Side-chain recognition between a minibinder and an LprI domain protein

The surface covered by the binder was a helical face of a lysozyme inhibitor LprI N-terminal domain-containing protein from Gammaproteobacteria. It mixed small and aliphatic side chains with long polar and charged ones, and the 89-residue minibinder met it with several strands and loops. Every structure and binding outcome described here came from computational prediction, and none was measured.

Target sequence: MIKLWIKTVFTIVSLWIISSNAVAINTCNSTSGDHQEMILCIQNETASVESQVKKIVSESGEYYGIYKDFYTKQRLAIHEKCSLYINLGGQRGELFMAQCELDGVISLELFVKQYTDDLDNT

Starting binder: MIERLKELAKEALEEQGIEVLELELDLDEETNIAHVKAKITPESADIKNVTVKYDDEDDLFFMVTGAIIYEDENGDYIIYVILVVYGLD

Modelled complex:
């Protein structure tokens, strides 16, 4: 019994620590019955991820022009792809589009970080 | 800088057929996240999908996603947009 309680406490603490970025995503997905609130929550998370990518671009020194041009094109491509969900229509289309954009910018952030690390190790 | 960003946001909305009556923009310069709240015409509120695209002529800014259109407590139609602004000093 004591071991089960310790395991449960550890799980709860781990979720709290992991969730500084993921809690916003979980909150957006879990409880809002208001479509507008859910969309704005997802859009705010997307903006937070994009702000982190733009910080990498701003700090890229001599690569600034290459990073900015690459990011600009990729962000537009993500939006164009995610806009396909407009064809679903209604609140489902809007929700799927917002989630698509968030997933897209998360993937873009991971790539930009990896590429920056590869440059530093070359 | 804010006035130029407001002009770009209004132009991007109007390119999508949204008639903007009033526009407020709040920019967080540390994050480069801008919150745009605009009063629009009732005819514009029927638009189901709205995006604000970047304008690379003046250095780029992005819309994060589409916009949320709603009717406020005064009966005014509002579009709320979140931008990540790029290229501002």
């Amino acid at each position: 019994m004591i071991k089960l309680w310790i395991k449960t406490v550890f799980t709860i603490v781990s979720l709290w620590i992991i969730s500084s970025n993921a809690v916003a995503i979980n909150t957006c997905n879990s409880t809002s019955g208001d479509h507008q609130e859910m969309i704005l929550c997802i859009q705010n998370e997307t903006a937070s991820v994009e702000s982190q990518v733009k910080k990498i671009v701003s700090e890229s020194g001599e690569y600034y022009g290459i990073y900015k041009d690459f990011y600009t094109k990729q962000r537009l491509a993500i939006h164009e792809k995610c806009s396909l969900y407009i064809n679903l229509g209604g609140q489902r289309g809007e929700l799927f589009m917002a989630q698509c954009e968030l997933d897209g910018v998360i993937s873009l952030e991971l790539f930009v970080k990896q590429y920056t690390d590869d440059l530093d190790n070359t | 800088m804010i006035e130029r960003l407001k002009e770009l946001a209004k132009e991007a909305l109007e390119e999508q057929g949204i008639e903007v009556l009033e526009l407020e923009l709040d920019l967080d310069e540390e994050t480069n996240i801008a919150h745009v709240k605009a009063k629009i015409t009732p005819e514009s509120a029927d638009i189901k999908n709205v995006t604000v695209k970047y304008d690379d002529e003046d250095d780029l800014f992005f819309m994060v996603t589409g916009a949320i259109i709603y009717e406020d407590e005064n009966g005014d139609y509002i579009i709320y947009v979140i931008l990540v602004v790029y290229g501002l000093d």

At the start, binder strands 4 and 5 lay along the target from Q36 to K54, with strand 4 also reaching K68, Y71, T72 and R75. Each variant was made from, and compared with, the best binder so far, called the incumbent.

Variant 1. F62R replaced a strand 4 phenylalanine that rested against target Y71, T72 and R75. The predicted affinity trailed that of the incumbent, which was kept. The variant could not be placed reliably on the target. Exchanging an aromatic ring for a positive charge beside target R75 probably cost packing and added repulsion.

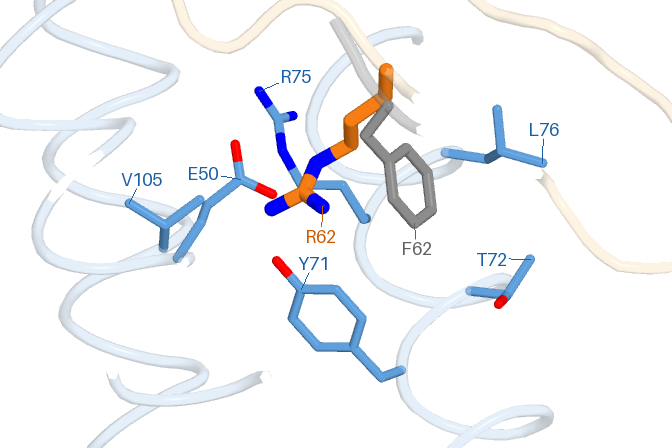
F62R laid onto the earlier pose near target Y71, T72 and R75, with the old side chain gray, the new one orange and target residues blue. The close-ups each come from a single predicted structure, whose polar contacts are dashed; some don't hold up in repeat predictions, and the text doesn't count them.

Variant 2. D59E lengthened a strand 4 aspartate that formed a salt bridge with target K68, and V84M replaced a strand 5 valine lying on target A47, E50 and K54. With both mutations, the modelled hold on the target loosened, and neither was retained. No dependable pose emerged. Either longer side chain may have fitted poorly, but their effects could not be separated.

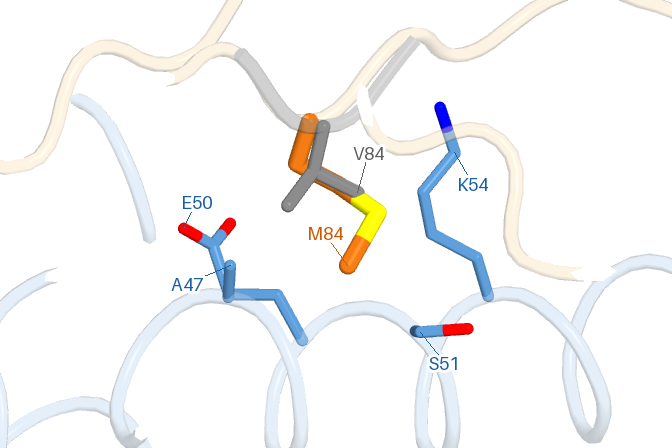
V84M laid onto the earlier pose beside target A47, E50, S51 and K54.

Variant 3. T51Y changed a loop threonine that grazed target H79. V64S changed a strand 4 valine that lay against target T46, A47 and E50 and made a backbone hydrogen bond to R75. The double mutant looked like an improvement in the prediction and became the incumbent. Binder Y51 settled on target L76 and H79, while binder S64 only brushed target R75. The pose shifted: binder N49 gained a hydrogen bond to target S83, binder E57 and F61 reached target K68, and binder Y54 left target T72. The added ring or the reseating may have helped, though neither mutation was tested alone.

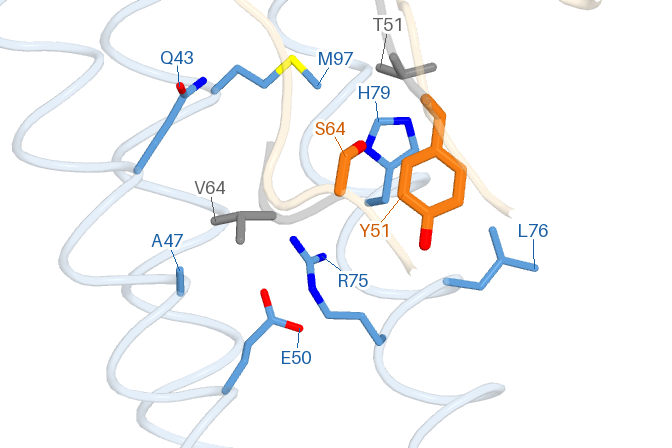
V64S and T51Y with target A47, E50, R75, L76 and H79.

Variant 4. T65A trimmed a strand 4 threonine seated on target T46 and A47. The computed affinity fell short of the incumbent's, so threonine stayed. The binder adopted a different pose, in which the alanine met target I86. The result therefore probably reflected a rearranged interface more than the local fit of a methyl group.

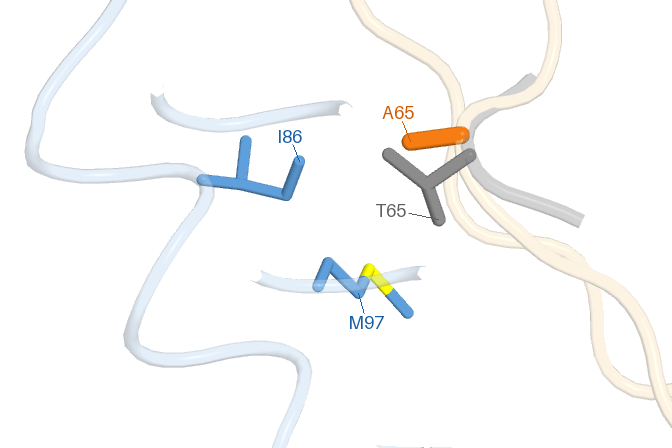
T65A near target I86 and M97, with the old binder laid onto the new pose.

Variant 5. A67W put tryptophan in place of a strand 4 alanine in light contact with target Q43. The binder's predicted grip slackened, and the mutation was dropped. The complex was too uncertain for new contacts to be assigned, although a bulky indole plausibly kept the strand from lying close to the helix.

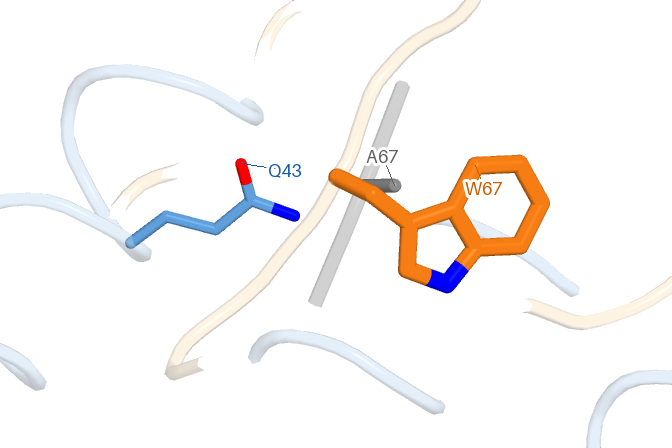
A67W beside target Q43.

Variant 6. F61V altered the strand 4 phenylalanine that leaned on target K68. In the model this mutant looked like a step backward, and the incumbent stood. It had no well-defined binding pose. An aromatic ring can cover the hydrocarbon stem of a lysine, and valine was perhaps too short to do the same.

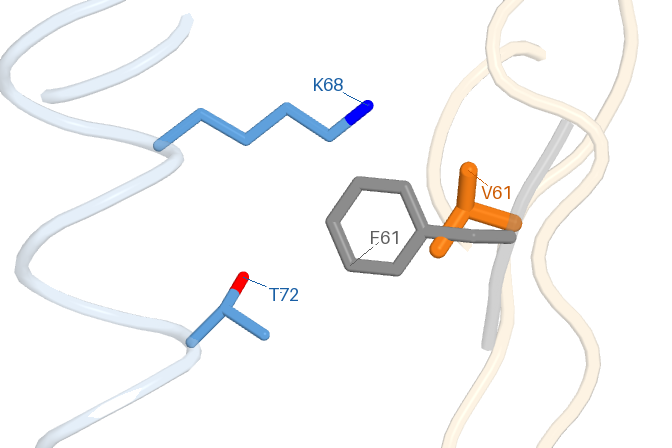
F61V laid onto the earlier pose near target K68 and T72.

Variant 7. Y86W enlarged a strand 5 tyrosine that touched target K54 and Y71. The predicted affinity exceeded that of the incumbent, and the mutation was carried forward. Tryptophan kept both partners and added target V57 and K68, although binder E57 lost its backbone hydrogen bond to that lysine. The broader ring seemed to suit a patch built from valine, tyrosine and lysine stems, which together offer considerable nonpolar surface.

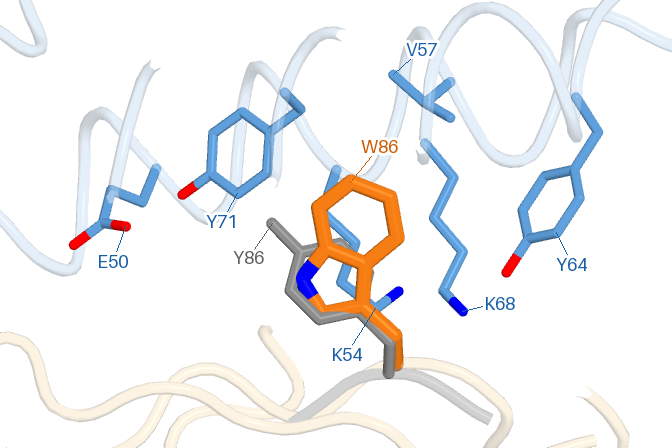
Y86W among target K54, V57, Y64, K68 and Y71.

Variant 8. V50Y replaced a loop valine that had no consistent contact with the target. The mutant looked like a wash in the calculation and was set aside. The tyrosine merely skimmed target H79, and binder W86 lost contact with target K68. The new ring apparently buried too little surface to matter.

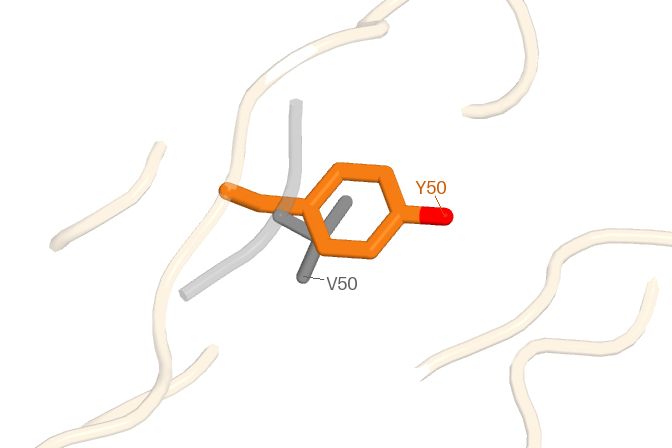
V50Y, with no target residue near enough to be drawn.

Variant 9. N32G removed the side chain of a strand 2 asparagine that lay against target K54. The modelled hold tightened, making this the new incumbent. Glycine kept only a marginal contact with the lysine, and binder V84 also ceased to pack there. These losses did not explain the gain, though glycine's backbone freedom may have played a part.

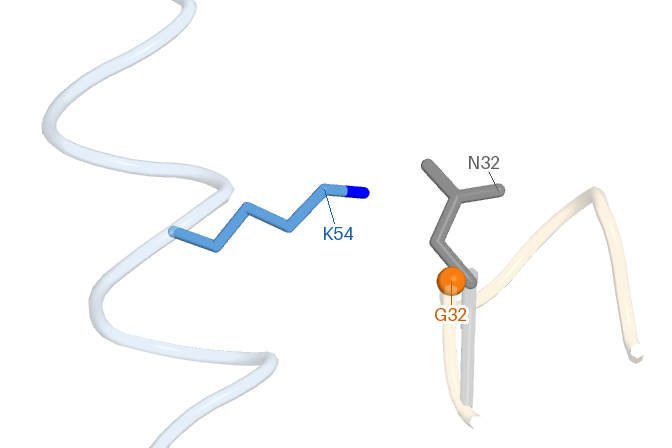
N32G beside target K54.

Variant 10. Y51Q exchanged the loop tyrosine covering target L76 and H79 for glutamine. The expected affinity roughly equalled that of the incumbent, which kept its tyrosine. Glutamine still lay against target H79 but no longer against L76, suggesting that neither the ring nor the leucine contact was essential by this stage.

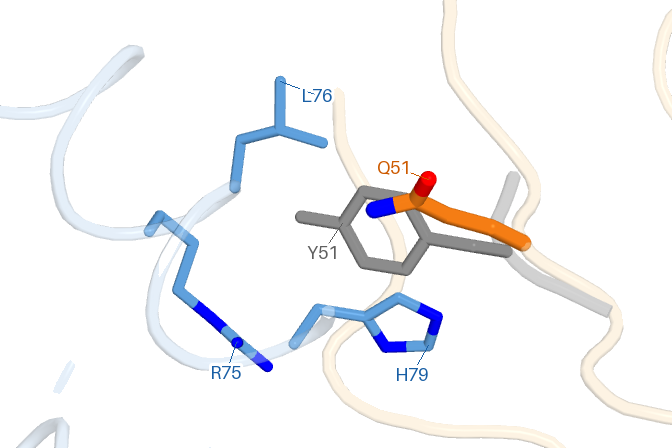
Y51Q with target R75, L76 and H79.

Variant 11. T65N placed an amide where the strand 4 threonine met target T46 and A47. The computed hold was essentially unchanged, and the mutation was not adopted. Asparagine lay on target Q43 and T46, binder M63 reached target L76, and binder G66 gained a backbone hydrogen bond to target Q43. Meanwhile binder Y70 and W86 parted from target Q36 and Y64, respectively, so gains and losses may have cancelled.

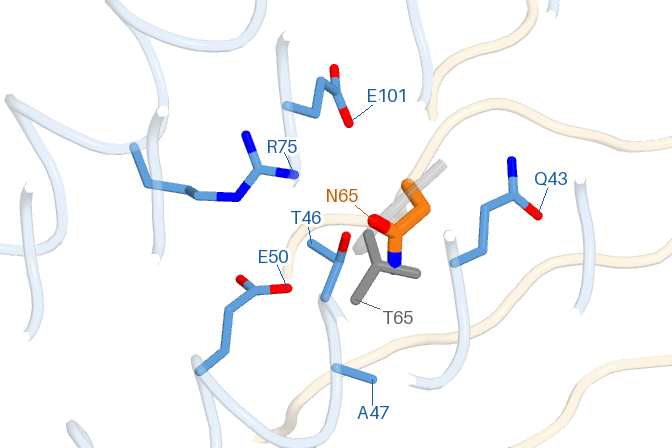
T65N with target Q43, T46, A47 and R75.

Variant 12. V84S put a small polar residue in place of the strand 5 valine resting on target A47 and E50. The prediction showed a large step backward, and valine was retained. Serine scarcely reached target E50 and K54, and binder T31 lost its backbone hydrogen bond to target S51. Valine's methyl groups probably supplied close nonpolar packing over the target alanine that a hydroxyl could not replace.

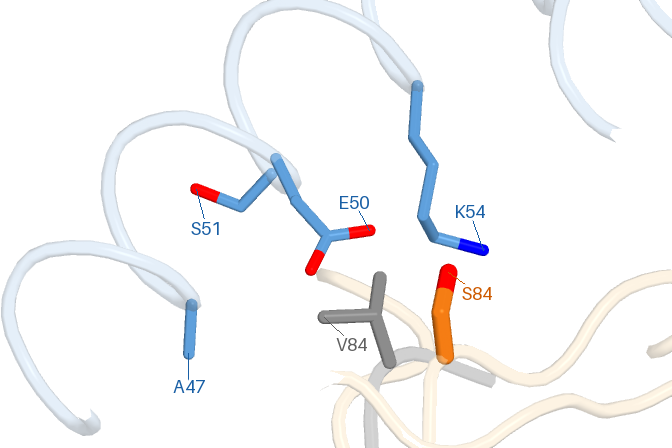
V84S facing target A47, E50, S51 and K54.

Variant 13. T31Y changed the loop threonine joined to target S51 by a backbone hydrogen bond. The predicted affinity was about level with the incumbent's, and threonine remained. Tyrosine preserved that bond and added another backbone hydrogen bond, to target K54. The position seemed to act through the main chain, leaving the side chain fairly free.

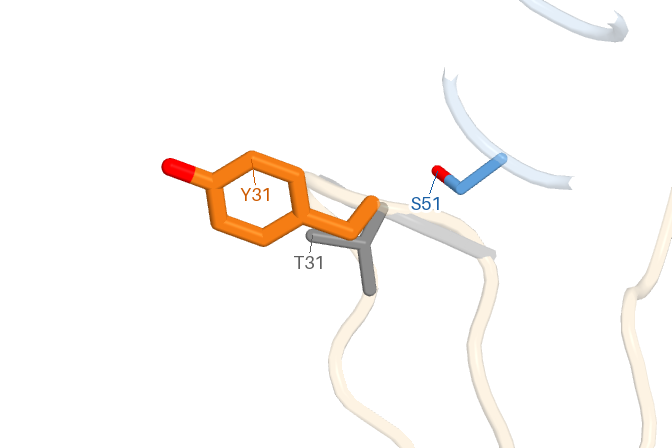
T31Y beside target S51.

Variant 14. T65A again shortened the strand 4 threonine on target T46 and A47, now in a binder carrying Y86W and N32G. The modelled hold tightened greatly, and this variant became the incumbent. Alanine kept both contacts and gained a backbone hydrogen bond to target R75, while binder V84 regained target K54. The smaller side chain probably let the strand sit closer. Since the same mutation had changed the pose and fared worse in variant 4, one or both intervening mutations may have steadied the binder enough for it to profit.

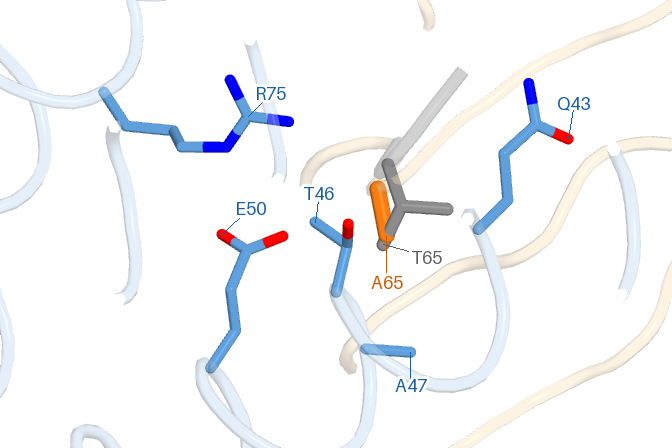
T65A with target Q43, T46, A47, E50 and R75.

Variant 15. I33F introduced a ring in place of a strand 2 isoleucine that sat on target A47 and S51. The mutant looked like a severe setback in the model and was discarded. Phenylalanine additionally touched target S48, and binder V85 gained a backbone hydrogen bond to target K54. However, binder T31 and H35 lost their hydrogen bonds to target S51 and N44, respectively, and binder V84 left target K54. The ring likely wedged its neighbours away from the helix.

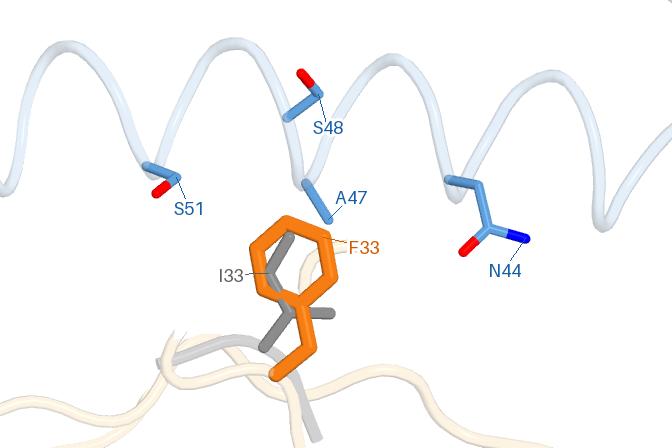
I33F against target N44, A47, S48 and S51.

Variant 16. V50Y revisited the loop valine, which by now lightly touched target H79. The computed affinity approximately matched that of the incumbent, which was kept. Tyrosine made a backbone hydrogen bond to target H79, binder T31 made one to target K54, and binder K53 and M63 met target L76. The contacts did not explain why these additions brought no advantage.

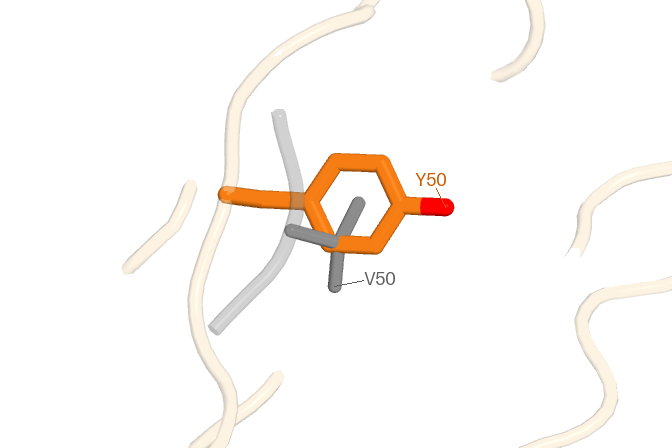
V50Y, with no target residue within drawing distance.

The best design was variant 14, which carried N32G, T51Y, V64S, T65A and Y86W and ranked far above the start in predicted binding.

Final binder: MIERLKELAKEALEEQGIEVLELELDLDEETGIAHVKAKITPESADIKNVYVKYDDEDDLFFMSAGAIIYEDENGDYIIYVILVVWGLD

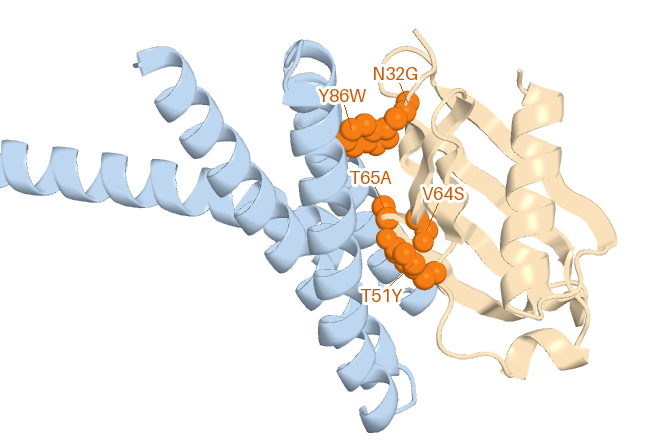
The final complex, with the target pale blue, the binder pale orange and side chains that differ from the start as orange spheres.

On this target, the predictions favored compact nonpolar side chains around target A47: isoleucine at binder position 33, valine at 84 and, once W86 and G32 were present, alanine at 65. They favored aromatic rings where lysine stems were available, with binder F61 on target K68 and T72, and binder W86 across target K54, V57, Y64, K68 and Y71. In the final model, binder S64, A65 and A67 tied strand 4 to target R75 and Q43 through backbone hydrogen bonds, while binder I68, Y70, Y80 and I82, which were never varied, covered target Q36 to N44.

Binder loop positions 31, 50 and 51 were more tolerant, with tyrosine and glutamine serving about equally at 51. The predictions disfavored large rings at binder positions 33 and 67, serine at 84, valine at 61 and, in the starting design, arginine at 62. Overall they rewarded close fit more reliably than added contacts, and the value of a mutation could depend on the binder that received it.